# A nanobody at the surface of barstar

Barstar, the inhibitor of barnase, poses a mixed chemical problem. At the site considered here, a short stretch of helix carries an aspartate, while the surrounding loops present aromatic rings, a leucine and exposed backbone. A binder has to cover the greasy groups while replacing the water it strips from the polar ones.

The target sequence is: MDERREAIEIDLSAVTTPGELHTVLASALGFPDFYGRNWAAFWDAITGLVEMPRRLRLVGWAGFAAQLPDEARHLRGCLADALTQFPEWSAAVEAVEPSTAPDDGGW

The starting nanobody sequence is: EVQLVESGGGLVQPGGSLTLSCAASGFTFSTYLMAWYRQAPGKKRELVAYIAPSGRTNYMKSVKGRFTISRDNAKNSVYLQMNSLRAEDTAVYYCAATSALESKRYWGQGTLVTVSS

A model of the two together, with the target as the first chain:
Amino acid sequence: MDERREAIEIDLSAVTTPGELHTVLASALGFPDFYGRNWAAFWDAITGLVEMPRRLRLVGWAGFAAQLPDEARHLRGCLADALTQFPEWSAAVEAVEPSTAPDDGGW
Amino acid sequence: EVQLVESGGGLVQPGGSLTLSCAASGFTFSTYLMAWYRQAPGKKRELVAYIAPSGRTNYMKSVKGRFTISRDNAKNSVYLQMNSLRAEDTAVYYCAATSALESKRYWGQGTLVTVSS
């Protein structure tokens, strides 16, 4: 049974704290309510607990990464590592800006 | 032929204990995240606990401190030790196995746990 979504869009433009980031990610990707809200828990979730979409669009990446650079580095690292190690299970990730012409925003 | 076979369910009084077992075959067990889910009548299936290939575990809030998940890779088995059981723990418990490496997810058929005086 193929229940895998073709794409999910996650709006990061209103995220200002690490806690808000984990809340937005957990809600958008369907993580369990006891999600540990750290990057080891994120890795477990995307590789073993939820079915990731084929594509993941991260809206507002540039502003988010400027405001929370450590969190942006960790999120990018987890998503990139998962795609590299498990290409058929993991999402292809795209950074998008809501108010300007499309660009990578440092992705 | 992938199989996940749960056992150990039954009727137990509140405060009692049970150990659930899940025997796996047909896949490379050590690379799979193993999990226990449960589903009570009229409710959605919920994740109870998981154990990652790394050995990392986590539990739903209402069972943390009472339940312990463990795995034995040599026996291709995952276990759920359930202590201090409560009526709200009554459910069919399902073993699940997931591997991003192999792009696979498997489910067992379930074992019934009934906690009643």

All structures and binding effects described here come from computation, and none has been measured. Residues are numbered sequentially along each chain, not by an antibody scheme. Each trial mutates the best design so far, called the template, and is compared with it.

## CDR2 and the target's Phe34

In trial 1, changing the binder's tyrosine 59 to histidine seems to do nothing to predicted binding. This position lies in CDR2, the second of the three complementarity-determining regions, and either ring only grazes the target's Phe34. The binder's neighbouring Asn58 gains a hydrogen bond to the backbone of that phenylalanine, with no evident net benefit. The template keeps Tyr59.

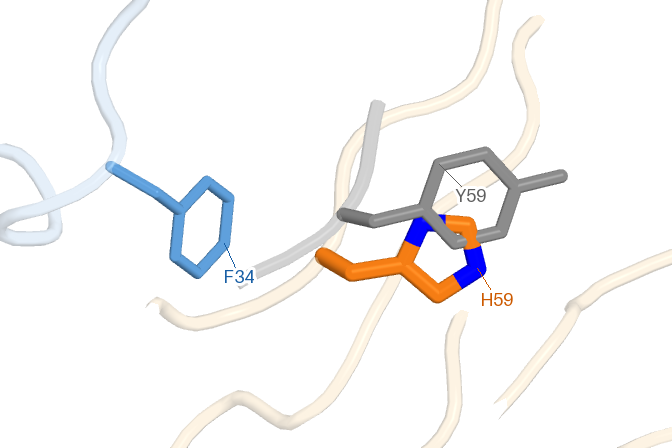
Binder tyrosine 59 to histidine is shown beside target Phe34, with the old side chain in gray, the new one in orange and the target in blue. Throughout, dashed lines are the polar contacts of just the one model drawn; some don't hold up in repeat predictions, and the text doesn't count them.

In trial 2, it seems from the prediction that the variant with binder tyrosine 59 to proline binds far less strongly than the template. It cannot be placed reliably on barstar, a large effect for a position with so little contact. Proline restricts the backbone and removes its amide hydrogen, so it may distort the segment that holds the neighbouring residues against the target's Phe34. The mutation is dropped.

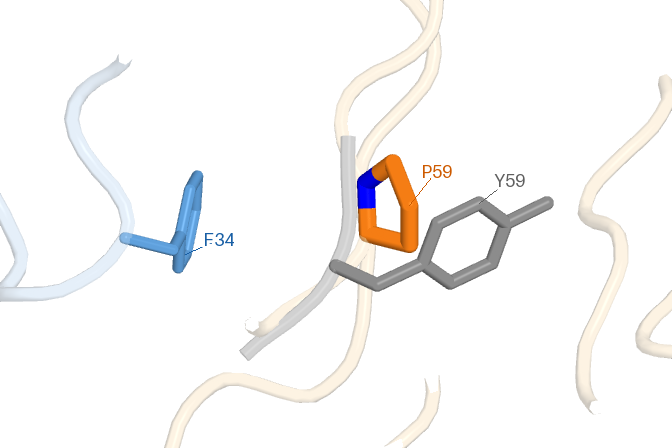
Binder tyrosine 59 to proline is shown beside target Phe34.

## The target's helix and the loop that follows it

Trial 3 evaluates the binder's arginine 56 to glycine, which hurts predicted binding. In the template, this CDR2 arginine lies against the target's Ala40 and forms a salt bridge, a pairing of opposite charges, with the target's Asp44. Glycine has no side chain to do either job, and the variant's position on barstar becomes uncertain. Those missing interactions are the likely cause, although added flexibility could contribute. Arg56 stays.

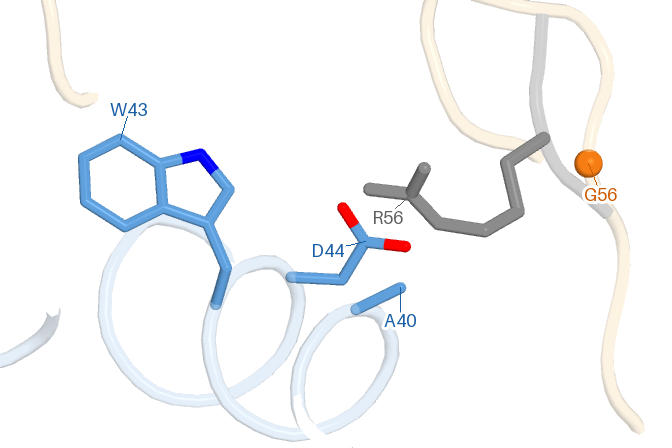
Binder arginine 56 to glycine is shown with target Ala40, Trp43 and Asp44.

Trial 4 combines the binder's tyrosine 50 to tryptophan with arginine 105 to tyrosine, and here is the prediction: this variant binds far worse. In the template, Tyr50 of CDR2 rests against the target's Phe34, Asp44 and Leu49 and hydrogen bonds to that aspartate. The binder's Arg105, in CDR3, hydrogen bonds to the backbone of target Leu49. Both replacements change the shape and reach of a hydrogen-bonding side chain, but no dependable complex emerges, and this trial cannot divide the blame. Neither is kept.

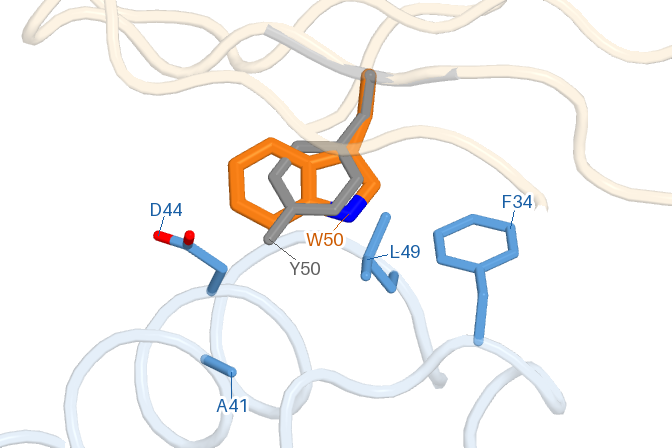
Binder tyrosine 50 to tryptophan is laid onto the earlier design's pose, with target Phe34, Ala41, Asp44 and Leu49.

Under the mutations of trial 5, the binder's arginine 56 to leucine and arginine 105 to serine, predicted affinity moves sharply downward. Leucine cannot pair with the charge of target Asp44, and serine is probably too short to reach the backbone of target Leu49. Either loss could matter, though the variant has no trustworthy bound structure in which to check. The starting design remains the template.

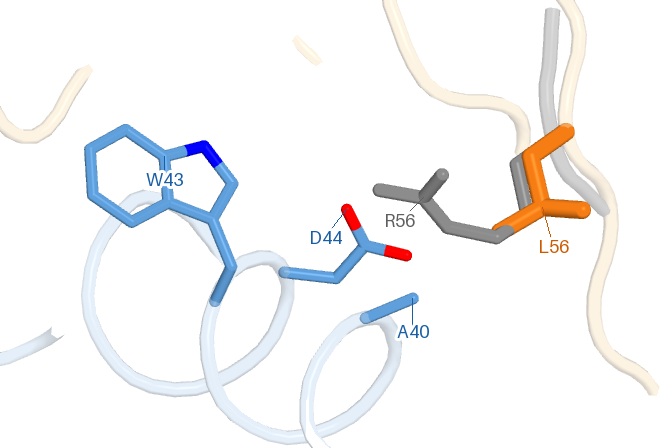
Binder arginine 56 to leucine is laid onto the earlier design's pose, with target Ala40, Trp43 and Asp44.

## The target's aromatic loops

In trial 6, changing the binder's serine 103 to proline seems to help predicted binding greatly. Both residues sit in CDR3 against the target's Trp89, but proline offers a nonpolar ring, which generally suits an aromatic face. The contacts around it also change: binder Thr98 and Ala100 no longer lean on that tryptophan, and Ala100 gains a backbone-to-backbone hydrogen bond with target Thr47.

Proline may therefore hold CDR3 in a shape that fits the target better. The binder's Asn58 also gains a hydrogen bond to the backbone of target Phe34, but that bond appeared in trial 1 without benefit, making it a less convincing explanation. Pro103 enters the template.

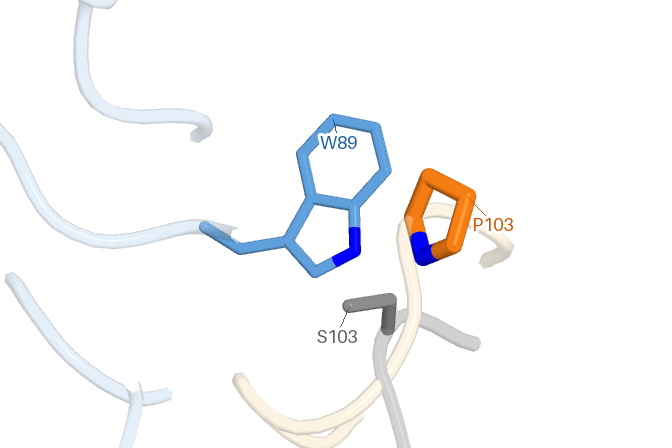
Binder serine 103 to proline is shown beside target Trp89, with the old binder laid onto the new pose.

In trial 7, the variant with binder tyrosine 59 to valine appears, as modelled, to bind less strongly than the new template. Valine, like tyrosine, only brushes the target's Phe34, so the contacts do not explain the loss. Since histidine is tolerated while valine and proline are not, an aromatic ring here may support the nanobody's own local structure. Tyr59 is retained.

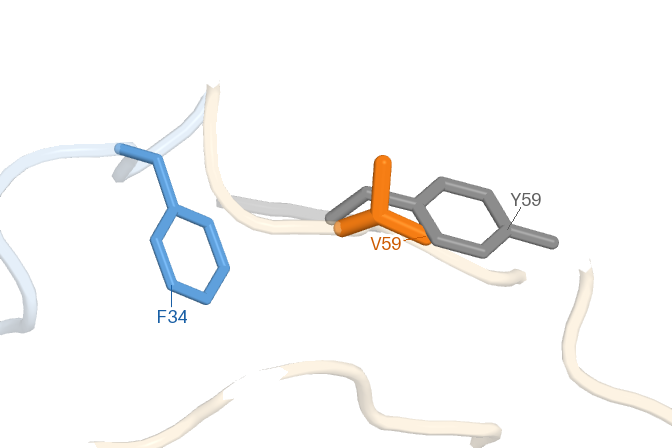
Binder tyrosine 59 to valine is shown beside target Phe34.

## Around the target's Asp44 and Thr47

Trial 8 evaluates the binder's arginine 56 to tryptophan together with alanine 100 to glycine, a pair that badly hurts predicted binding. Tryptophan cannot reproduce the salt bridge to target Asp44. Glycine could in principle keep the backbone hydrogen bond to target Thr47, but it lacks the methyl group that alanine brings to its contact with target Thr47 and Phe86. The bound arrangement is uncertain and the effects cannot be separated, and both mutations are discarded.

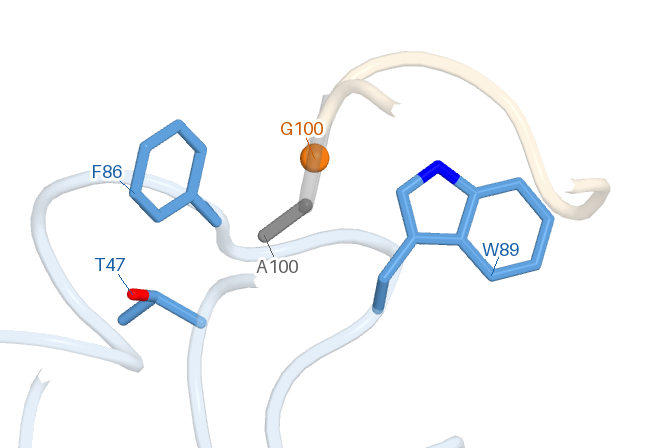
Binder alanine 100 to glycine is shown with target Thr47, Phe86 and Trp89.

Under the binder's arginine 56 to phenylalanine, in trial 9, computed affinity falls steeply. Phenylalanine could supply nonpolar surface for the target's Ala40, yet it offers neither charge nor a hydrogen bond to the target's Asp44, and no convincing complex results. This single mutation suggests that hydrophobic bulk is no substitute for the salt bridge. The template is unchanged.

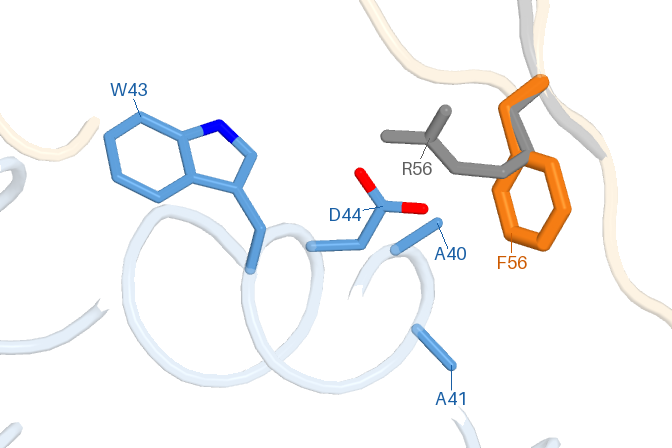
Binder arginine 56 to phenylalanine is laid onto the earlier design's pose, with target Ala40, Ala41, Trp43 and Asp44.

Trial 10 changes the binder's tyrosine 50 to aspartate, and the upshot is a variant predicted to bind far worse. The ring that spanned the target's Phe34 and Leu49 is gone, and a negative charge would sit near the target's Asp44 in place of a hydrogen-bond partner. Lost packing and repulsion are both plausible, though the variant's placement is too uncertain to confirm either. Tyr50 stays.

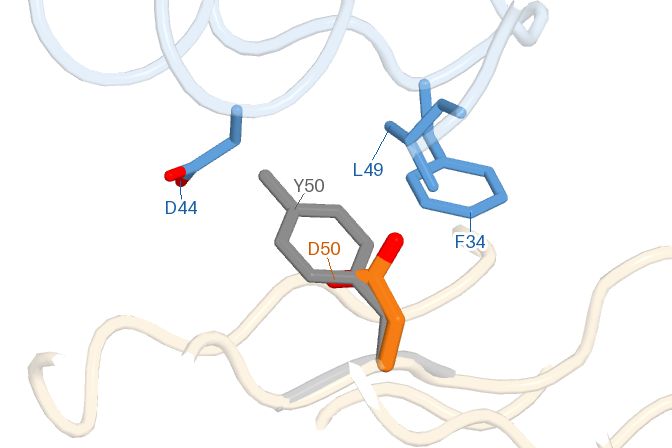
Binder tyrosine 50 to aspartate is laid onto the earlier design's pose, with target Phe34, Asp44 and Leu49.

In trial 11, changing the binder's tyrosine 50 to tryptophan, now alone, seems to hurt predicted binding severely. Again no well-defined complex forms in the model, so this mutation could have been enough to spoil trial 4. Tryptophan is aromatic and can donate a hydrogen bond, but it is wider than tyrosine and its donor points elsewhere. The site apparently needs both a ring that fits against target Phe34 and Leu49 and a hydroxyl that reaches target Asp44. The template keeps its tyrosine.

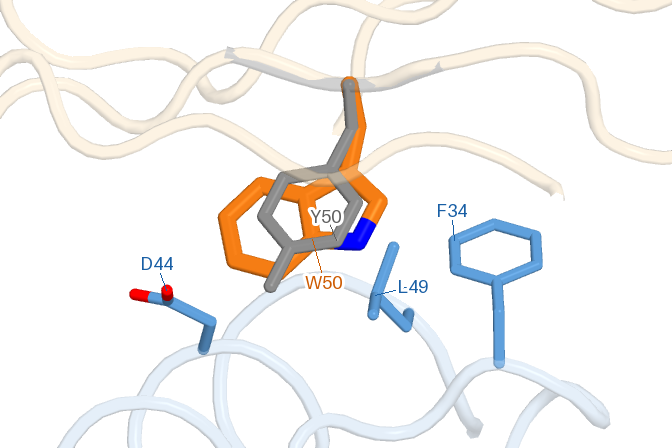
Binder tyrosine 50 to tryptophan is laid onto the earlier design's pose, with target Phe34, Asp44 and Leu49.

In trial 12, it seems that the variant with binder alanine 100 to tyrosine binds far less strongly than the template in the model. Tyrosine still touches the target's Thr47 and Phe86, but the backbone hydrogen bond to that threonine disappears and the nanobody shifts on barstar. The large ring probably prevents the close approach that bonding between backbones requires. Ala100 is retained.

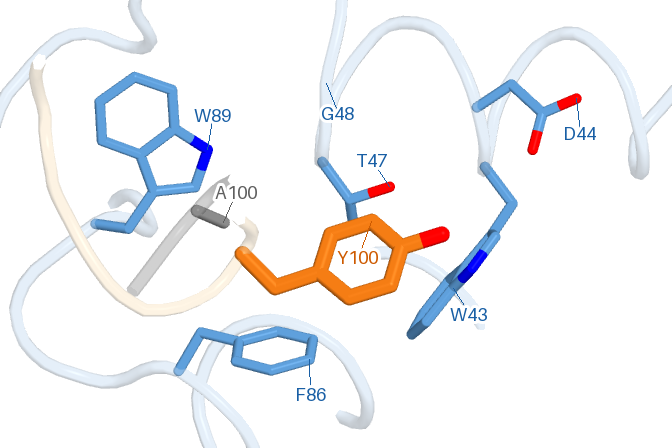
Binder alanine 100 to tyrosine is shown with target Trp43, Asp44, Thr47, Gly48, Phe86 and Trp89.

Trial 13 evaluates the binder's arginine 56 to glutamine with proline 103 to alanine, which together greatly weaken predicted binding. Glutamine is polar but brings no positive charge to target Asp44, while alanine gives up the rigid ring beside target Trp89. Earlier trials make both changes suspect, and with neither isolated nor a reliable structure to inspect, their shares remain unknown. Neither is carried forward.

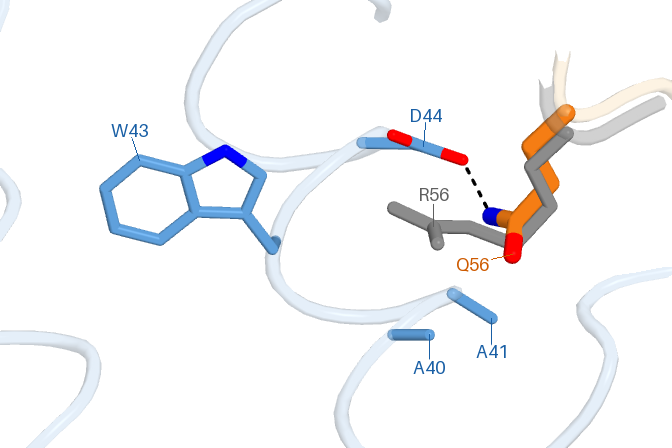
Binder arginine 56 to glutamine is shown with target Ala40, Ala41, Trp43 and Asp44.

## Across the CDR2 and CDR3 surfaces

Trial 14 pairs the binder's asparagine 58 to aspartate with serine 99 to threonine, and here is the prediction: this variant binds better. In CDR2, Asp58 still lies against the target's Phe34 but loses the hydrogen bond to its backbone, consistent with aspartate lacking asparagine's amide donor. In CDR3, Thr99 makes only glancing contact with target Thr47, as serine did.

These contacts do not account for the gain. Threonine might steady the loop, or the new charge might help, but neither mutation can be credited alone. Both join Pro103 in the template.

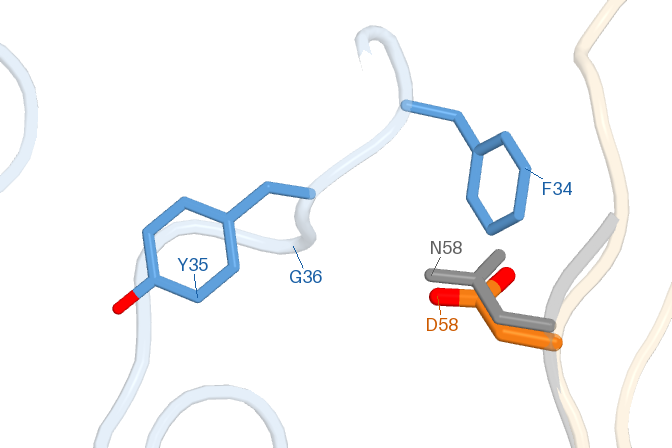
Binder asparagine 58 to aspartate is shown with target Phe34, Tyr35 and Gly36.

Under the binder's arginine 56 to lysine, in trial 15, expected affinity drops a long way. Lysine preserves the positive charge, yet the variant cannot be positioned with any certainty. Arginine reaches farther and ends in a flat guanidinium group rich in hydrogen-bond donors, which may let it lie along target Ala40 while engaging target Asp44. A need for that geometry as well as charge would fit every substitution tried here. Arg56 remains.

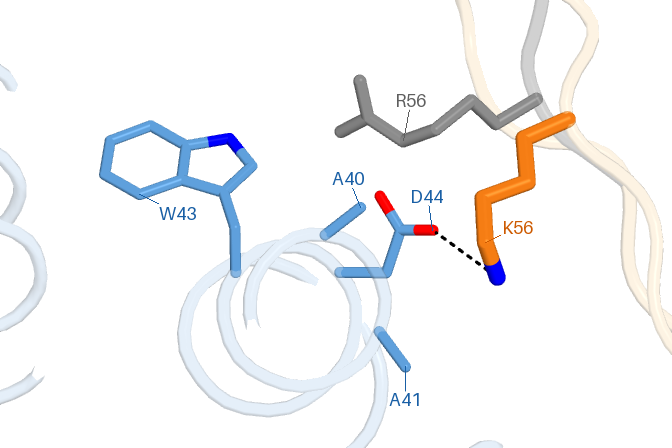
Binder arginine 56 to lysine is shown with target Ala40, Ala41, Trp43 and Asp44.

## The binder's leucines in CDR3 and CDR1

In trial 16, changing the binder's leucine 101 to alanine seems to help predicted binding. In the current template, this CDR3 leucine touches the target's Phe86, and its backbone hydrogen bonds to the target's Trp89. Alanine keeps the phenylalanine contact and loses the hydrogen bond, so the contacts alone offer no reason for the improvement. Perhaps the smaller side chain lets the loop settle with less crowding. Ala101 enters the template.

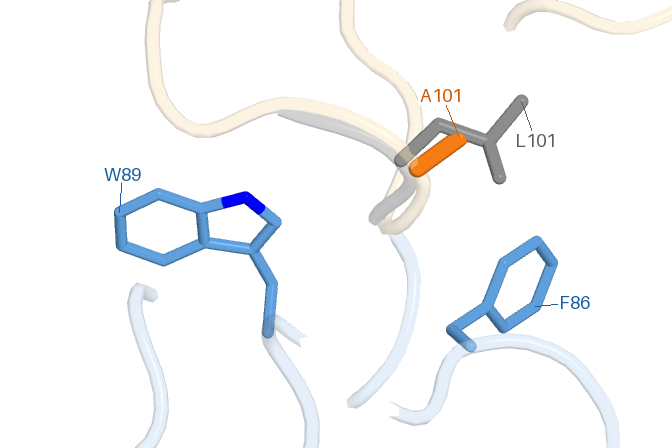
Binder leucine 101 to alanine is shown with target Phe86 and Trp89.

In trial 17, the variant with binder leucine 33 to valine is predicted to bind far less strongly than the template. Leu33, in CDR1, covers the target's Gly48 and Leu49, whereas the shorter valine reaches only the glycine. The lost hydrophobic contact between the leucines is the likely cause, showing how a change that looks conservative can leave a gap. The mutation is not kept.

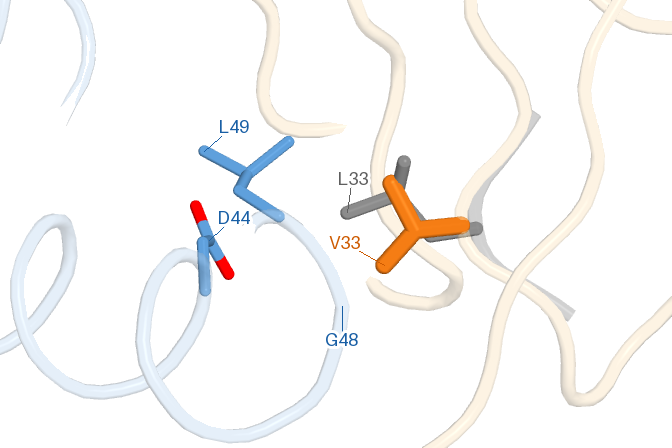
Binder leucine 33 to valine is shown with target Asp44, Gly48 and Leu49.

## The whole interface

The best design overall is the template from trial 16, carrying asparagine 58 to aspartate, serine 99 to threonine, leucine 101 to alanine and serine 103 to proline. It is predicted to bind far better than the starting nanobody, and its interface is modelled with confidence.

Its sequence is: EVQLVESGGGLVQPGGSLTLSCAASGFTFSTYLMAWYRQAPGKKRELVAYIAPSGRTDYMKSVKGRFTISRDNAKNSVYLQMNSLRAEDTAVYYCAATTAAEPKRYWGQGTLVTVSS

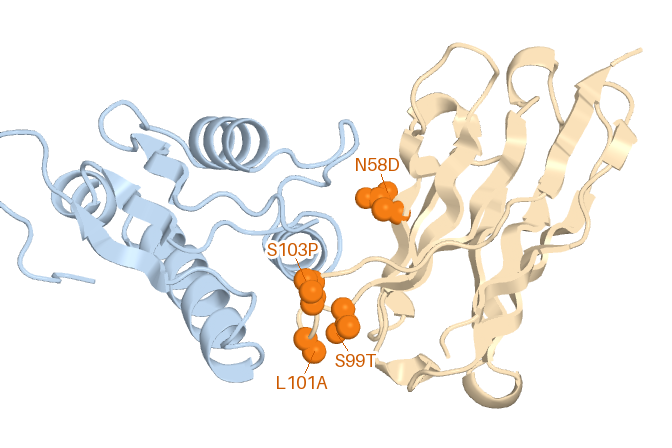
The final complex is shown with the target in pale blue, the binder in pale orange and the side chains that differ from the start as orange spheres.

The predictions favor a binder that meets the target's Asp44 with both Tyr50 and Arg56, the tyrosine combining a hydrogen bond with aromatic packing and the arginine supplying a salt bridge. They also favor leucine at binder position 33, long enough to reach the target's Leu49. Binder Thr98 and Arg105 hydrogen bond to the backbone of that same target loop, and framework Leu47 and Met60 help cover the target's Phe34, although no trial isolates their contributions.

In CDR3, the predictions favor compact side chains: alanine at 100 for a close approach to target Thr47, alanine at 101 beside target Phe86, and proline at 103 against target Trp89. Binder Asp58 and Thr99 are supported only as a pair. The binder changes to avoid, on these predictions, are replacing Arg56, even with lysine, putting tryptophan or aspartate at 50, shortening Leu33, placing a bulky ring at 100, and exchanging the aromatic residue at 59 for valine or proline.